# Swapping side chains on a thioredoxin minibinder

The target is a bacterial thioredoxin.

Target sequence: MAVPVIDDASYQSAVAESERPVVMDFFATWCGPCRMLDPVVKELAEQYTGKVDFVKVDIDQARQVAENFAVTSVPTLVLVRGGQEVDRLVGARPKPALESWIQSQIAS

Starting minibinder, the first template: QEFVVRVPADLYERVKKEFPVDVSKTERYDEEQGYYEFTVREEDREEVSVFYMEKLFELPDSGLPLWFALYRA

The two are predicted to dock like this:
């Protein structure tokens, strides 16, 4: 299942109102590392099905969302819980680092 | 069009001798945030991106975070 791309219009329902934690993967079409990380993010989204939702946010198209979260560099992952940012991870990283980050945020 | 690359100082120093694009004229160290940044031209963007992605996956975790990010200049 592909990770959905959201925009300014869908942010509220997809992210802010979500009952689960949401990882926003901020990207841009000019960002080669973002494309190279797509399969890794897809694997994580499948691994955390029902526990963490993942969405992609194009910083050039979803301008309001990118501004509201002060995202200017890509890739950037932002974790949102209850409509508020709880942490972020700036820059492209290997899968073990991404998984460790997510696990540390949702430890139960 | 130009793009800015940000990379933590540890990663930058470990790979800069192999780096295929001369960025010495624009590089600077951001002491407050702990990274180097430099500017690349549109025609070099993909090559630089591929270089750093490959290094992220090749280099062992040194205990310091390895990452890099891009933004439009």
């Amino acid at each position: 299942m592909a990770v959905p791309v959201i925009d300014d219009a869908s942010y509220q329902s997809a992210v802010a109102e979500s009952e689960r934690p949401v990882v926003m993967d901020f990207f841009a079409t000019w960002c080669g590392p973002c494309r190279m990380l797509d399969p890794v993010v897809k694997e994580l989204a499948e691994q955390y099905t029902g526990k963490v939702d993942f969405v992609k946010v194009d910083i050039d198209q979803a301008r309001q969302v990118a501004e509201n979260f002060a995202v200017t560099s890509v890739p950037t992952l932002v974790l949102v819980r209850g409509g508020q940012e709880v942490d972020r991870l700036v820059g492209a990283r290997p899968k073990p680092a991404l998984e460790s980050w997510i696990q540390s945020q949702i430890a139960s | 069009q130009e793009f800015v690359v940000r990379v933590p100082a540890d990663l930058y120093e470990r790979v800069k001798k192999e780096f295929p694009v001369d960025v010495s004229k624009t590089e600077r160290y951001d002491e407050e945030q702990g990274y180097y940044e430099f500017t690349v031209r549109e025609e070099d963007r993909e090559e630089v991106s591929v270089f750093y992605m490959e290094k992220l996956f090749e280099l062992p975790d040194s205990g310091l975070p390895l990452w890099f990010a891009l933004y439009r200049a």

All structures and outcomes here are computed by a model, and none is measured in an experiment.

## 1. E42A, F68I and L70V

This mutant scores far below the template. In the template, loop residue F68 and L70 of strand 4 both rest against the target's P33, and their backbones hydrogen-bond to its A92 and V74, respectively. E42, in helix 2, has no lasting contact. The mutant cannot be placed reliably on the target, so no single swap can be blamed.

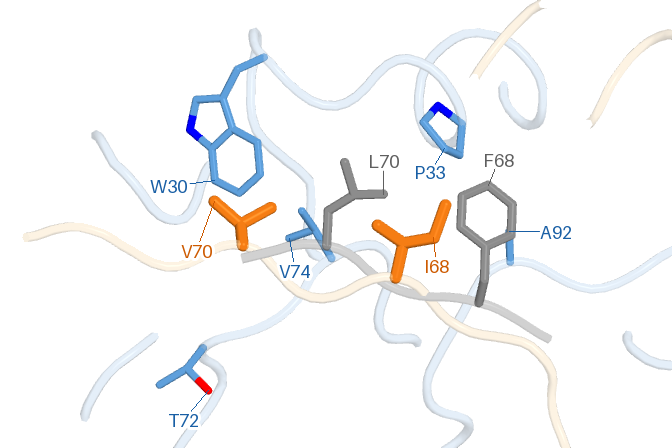
F68I and L70V laid onto the template's pose near target W30, P33, V74 and A92, with old side chains gray, new ones orange and target residues blue. Only one of the repeated predictions is pictured each time, with dashes for its possible hydrogen bonds; the text follows the consensus of the predictions, so the two can differ.

## 2. F57Y and F68Y

Predicted affinity decreases with these two swaps. F57, in helix 2, lies against the target's P94, whereas Y57 only grazes its V40. Y68 keeps none of the contacts F68 has with target P33 and A92, including the backbone hydrogen bond. Each swap adds a hydroxyl, which may be awkward to accommodate against these nonpolar surfaces.

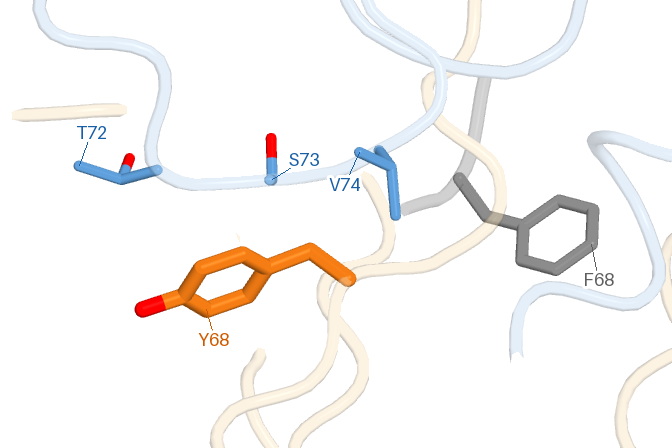
F68Y near target T72, S73 and V74, with the old binder laid onto the new pose.

## 3. L56F, F68L and A69L

The predicted effect is strongly negative. L56 in helix 2 and F68 in the loop both meet the target's A92, while A69 in strand 4 just brushes its S73, V74, V90 and G91. The new side chains are all hydrophobic, yet no dependable pose emerges. Crowding at 56 or 69 is possible, as is the loss of a good fit at 68.

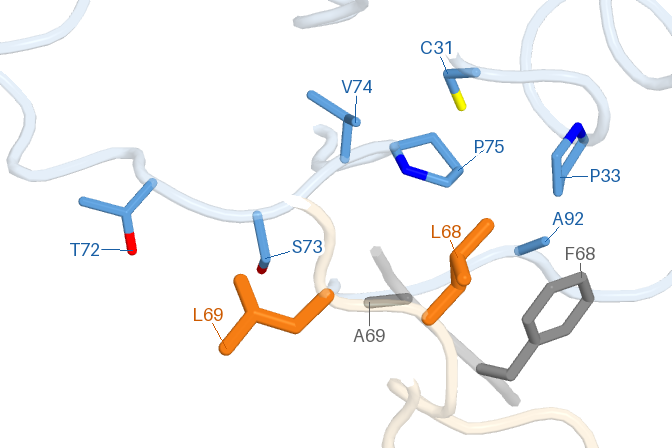
F68L and A69L on the template's pose, near target P33, S73, V74 and A92.

## 4. L56E

With this swap alone, the modelled interaction gets much weaker. Leucine provides nonpolar contact with the target's A92, and the glutamate mutant has no trustworthy placement. A likely reason is that a carboxylate gives up favorable interactions with water when buried, and an alanine side chain offers nothing in return.

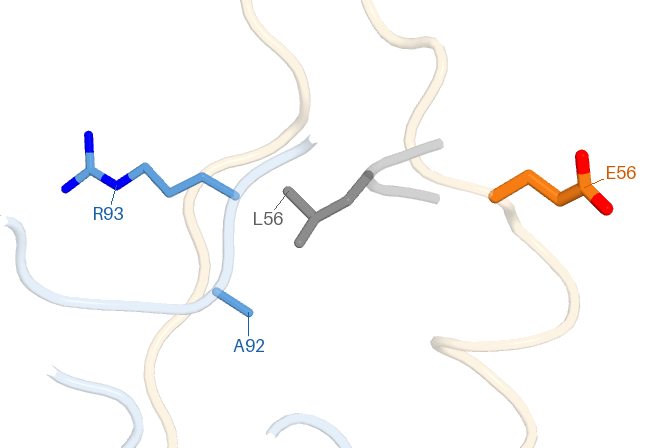
L56E on the template's pose, beside target A92 and R93.

## 5. S49A and F57W

Together, these helix 2 swaps cause a large decrease in predicted affinity. S49 touches the target's P33 and F57 its P94, but the mutant's position is too uncertain to assign new contacts. Tryptophan may be too large for the site, though the loss of the serine hydroxyl could also matter.

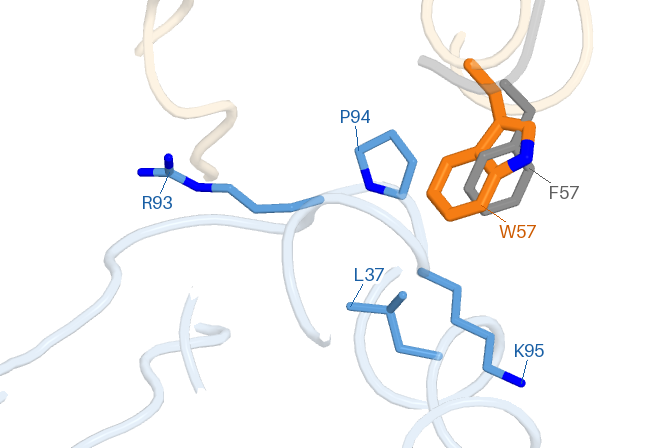
F57W on the template's pose, near target L37, R93, P94 and K95.

## 6. R72M

Methionine at 72 scores far below arginine. R72, in strand 4, does two jobs: it lies against the target's W30 and forms a salt bridge with its D60. Methionine is also long and flexible but carries no charge, and the model finds no convincing pose for it. This suggests that nonpolar contact alone is insufficient here.

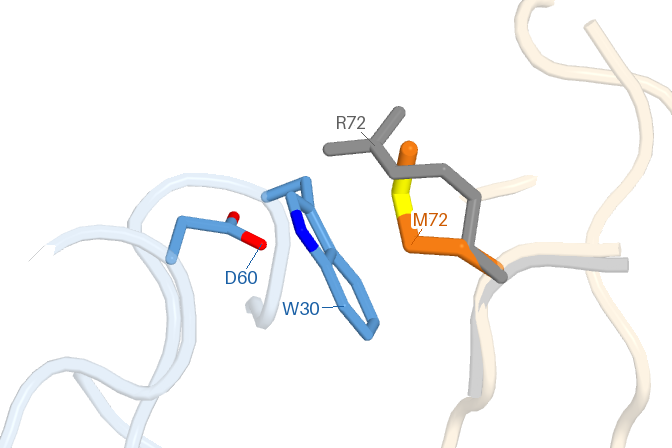
R72M on the template's pose, beside target W30 and D60.

## 7. R72N

The predicted effect of asparagine at this position is also strongly negative. The binder again lacks a reliable pose. An amide can donate hydrogen bonds, but this one is neutral and short, so it probably replaces neither the salt bridge to target D60 nor the contact with target W30.

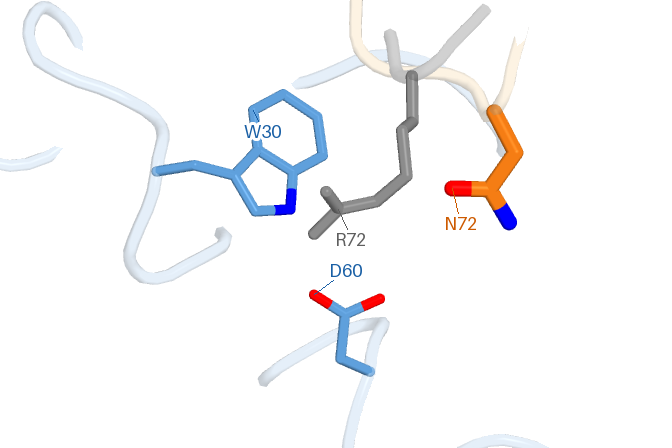
R72N on the template's pose, with target W30 and D60.

## 8. L56I

Predicted affinity increases, and this mutant becomes the template. Where leucine touches the target's A92, isoleucine meets its R93 and P94. The binder's loop residue W67 also gains contact with target V90. The two side chains are isomers, so the benefit presumably comes from shape: branching nearer the backbone seems to suit this stretch of the target.

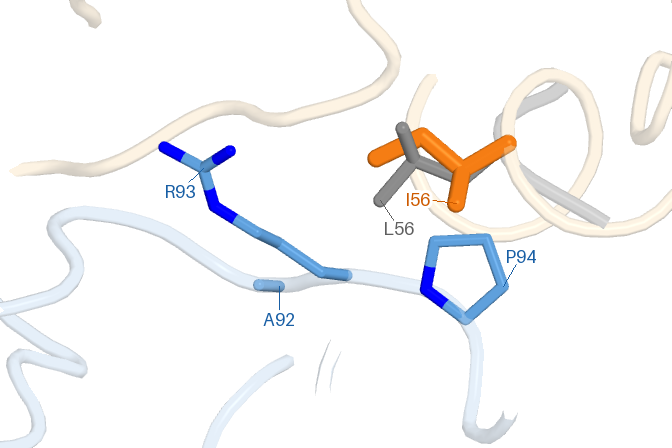
L56I beside target A92, R93 and P94.

## 9. E46D, A69V and L70W

Against the new template, the modelled interaction gets much weaker. Yet the local contacts look good. E46 of helix 2 only skims target G32 and R35 in this template, while D46 makes a salt bridge to R35. V69 reaches target S73 and V90, and W70 retains the contact with target P33 and the backbone bond to V74.

Elsewhere, the binder's S49 gains target G32 and its W67 loses target V90. These changes do not explain so large a drop, a reminder that more contacts need not mean a better design.

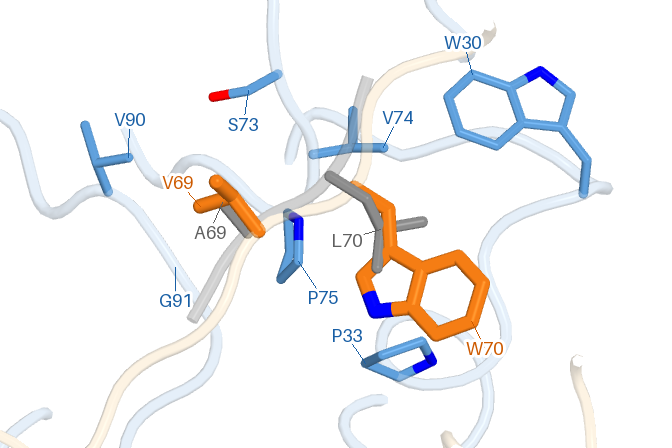
L70W and A69V near target W30, P33, S73, V74 and V90.

## 10. R6M and R72E

This pair scores far below the template. R6, in strand 1, has only marginal contact with the target's S73, whereas R72 holds the salt bridge to its D60. The mutant has no dependable pose. Repulsion between E72 and that aspartate is a plausible cause, in line with the earlier swaps at 72, although R6M may contribute.

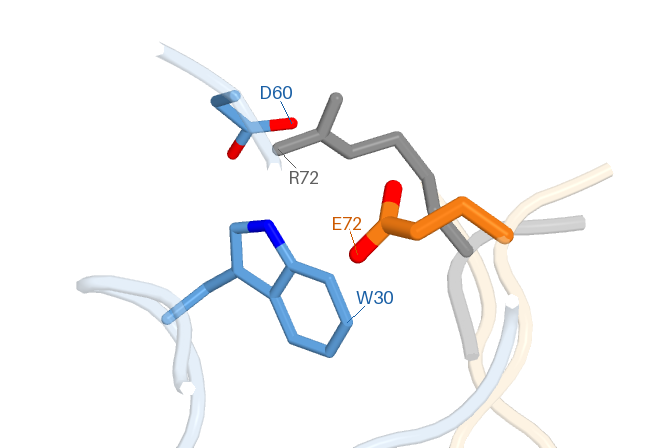
R72E on the template's pose, near target W30 and D60.

## 11. A69Q

Glutamine at 69 has a negative predicted effect. It turns alanine's faint touch on the target's V90 into a real contact, but its neighbors pay for it: W67 loses target V90 and G91, and L70 loses target P33. The longer side chain may push this segment of the binder out of its close fit.

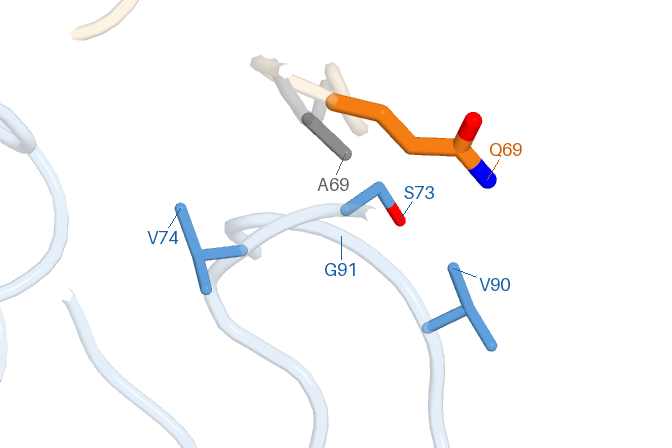
A69Q among target S73, V74, V90 and G91.

## 12. L70Y and Y71H

Predicted affinity decreases sharply with these adjacent swaps in strand 4. Y70 merely grazes target W30 and T72, giving up leucine's contact with P33 and its backbone bond to V74. H71 lacks tyrosine's contact with target S73, and the binder's M53 loses target L37. The strand appears to have slipped from its site, though either swap could be responsible.

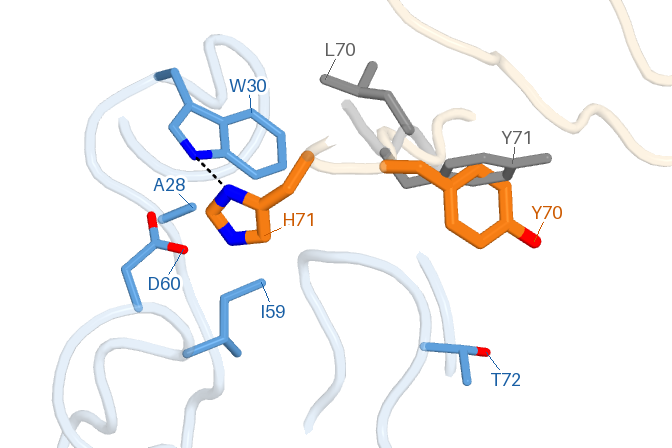
L70Y and Y71H near target W30, D60 and T72, with the old binder laid onto the new pose.

## 13. F3Q, R6G and L70W

Here the modelled interaction gets far weaker. F3, in strand 1, rests on the target's W30, R6 brushes its S73, and L70 sits against its P33. New contacts cannot be read with any confidence. Losing an aromatic partner for W30, loosening strand 1 with glycine and adding bulk at 70 are all possible causes. Every mutant with a large ring at 70 has scored far below its template, but each carries other swaps.

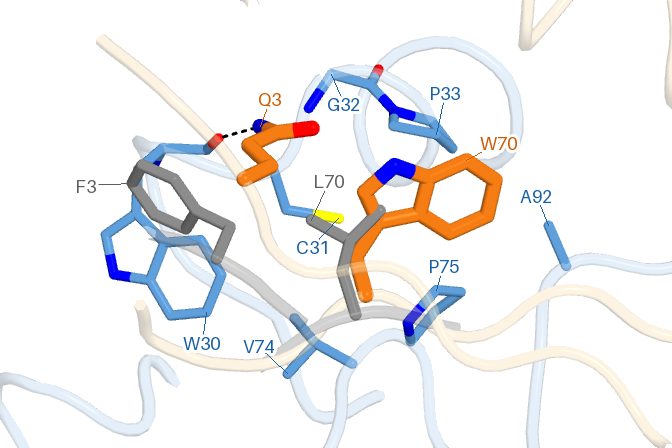
L70W and F3Q near target W30, G32, P33 and V74.

## 14. A69T and Y71R

The predicted effect is positive, and both swaps enter the template. T69 makes firm contact with the target's S73 and V90, which alanine only brushes. R71 keeps the contact tyrosine has with S73, while the binder's W67 loses target V90.

Compact threonine may fill the space without the disruption seen with glutamine. However, valine makes the same contacts in mutant 9, which scores far below its template, and neither of the present swaps is tested alone, so the credit stays with the pair.

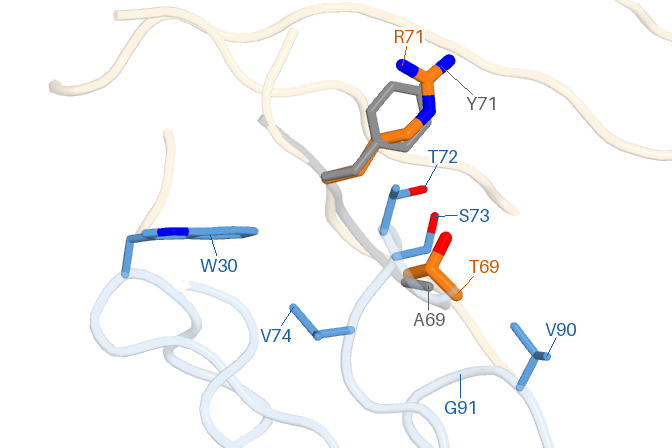
A69T and Y71R near target T72, S73, V74 and V90.

## 15. R41N, P60A and F68I

Predicted affinity increases greatly, making this mutant the template. Position 41, in strand 3, has no lasting target contact before or after. The binder's loop residue A60 reaches target P94, which its proline did not. I68 gives up side-chain contact with target A92 but keeps the backbone bond to it and the contact with P33. In helix 2, S49 gains target G32 and M53 gains target A92, while L70 loses target C31.

Removing a proline may let the loop settle, and a smaller residue at 68 may let the helix approach. F68I also appears in mutant 1, which scores far below the start, so its value cannot be judged apart from its surroundings.

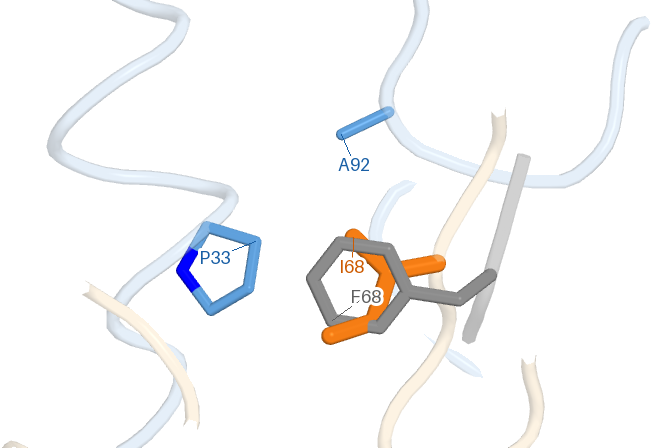
F68I beside target P33 and A92.

## 16. L70V

Predicted affinity is essentially unchanged, and the template keeps leucine. Valine preserves the contact with target P33 and the backbone bond to V74, and adds contact with target W30. Either aliphatic side chain seems adequate. Both F68I and L70V are thus tolerated in this background, so the drop in mutant 1 may reflect E42A or the absence of the later swaps.

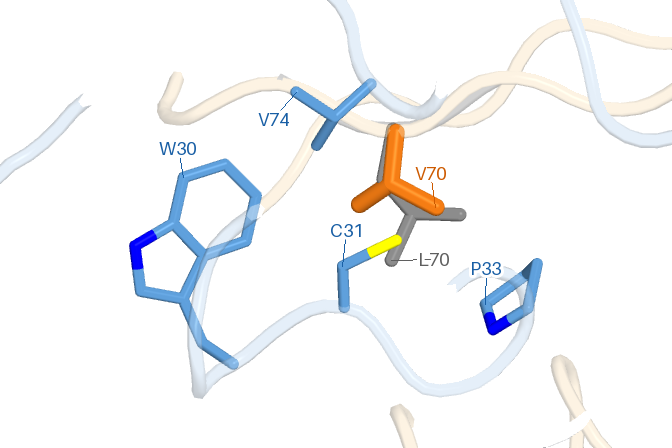
L70V near target W30, C31, P33 and V74.

## 17. R45V, M53L and R72Y

This mutant scores below the template. In helix 2, R45 lies against the target's W30 and hydrogen-bonds to its backbone, whereas V45 hardly reaches it. Removing the charge near target R35 evidently does not rescue the mutant. L53 keeps methionine's contacts with target P33 and M36 but loses A92.

Y72 touches and hydrogen-bonds to both target W30 and D60, though it cannot form a salt bridge. The binder's L70 gains target W30, and its A60 loses target P94. The lost polar interactions and thinner packing may together outweigh the gains.

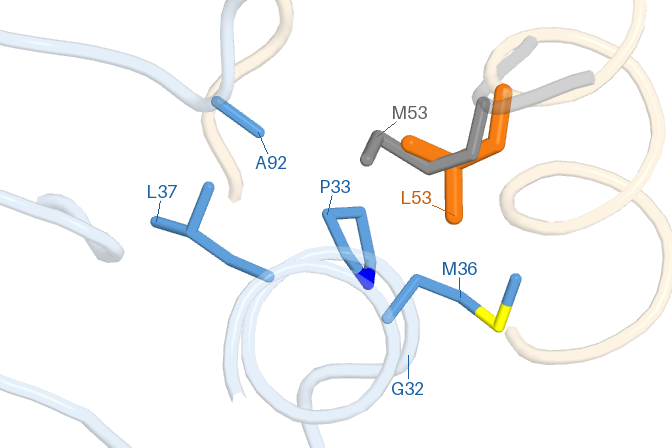
M53L near target P33, M36, L37 and A92.

## What the predictions favor

The best design is mutant 15, which scores far above the start and carries R41N, L56I, P60A, F68I, A69T and Y71R. Its interface is predicted with confidence.

Final sequence: QEFVVRVPADLYERVKKEFPVDVSKTERYDEEQGYYEFTVNEEDREEVSVFYMEKIFELADSGLPLWITLRRA

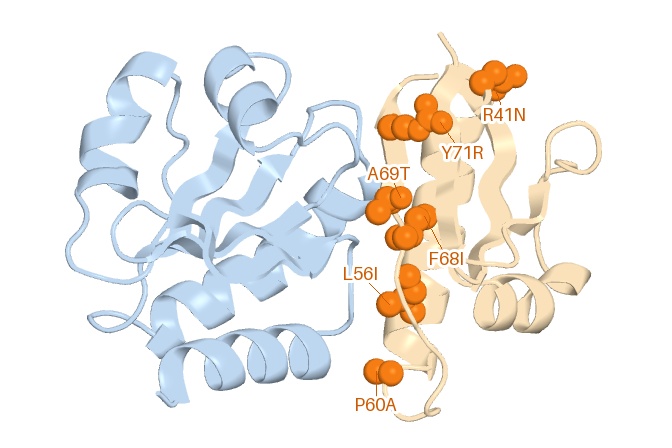
The whole final complex, with the target pale blue, the binder pale orange and side chains that differ from the start as orange spheres.

The predictions favor a binder whose backbone hydrogen-bonds to target A92 and V74 through positions 68 and 70. Aliphatic side chains suit both, with isoleucine at 68 and leucine or valine at 70, covering target P33 alongside the binder's S49 and M53. Between them, compact T69 meets target S73 and V90, while the flanking R71 touches S73 and W67 meets target G91 and R93.

Target P94 is best served by nonpolar neighbors, here the binder's I56, A60 and L66. Target W30 is surrounded by the binder's F3, R45 and R72. Charges belong where they have partners: R72 with target D60, and E46 with target R35.

The clearest things to avoid, each tested alone, are methionine or asparagine at 72, glutamate at 56 and glutamine at 69. Large rings at 70, and tyrosine or tryptophan at 57, also look unfavorable, though that evidence comes only from combined swaps.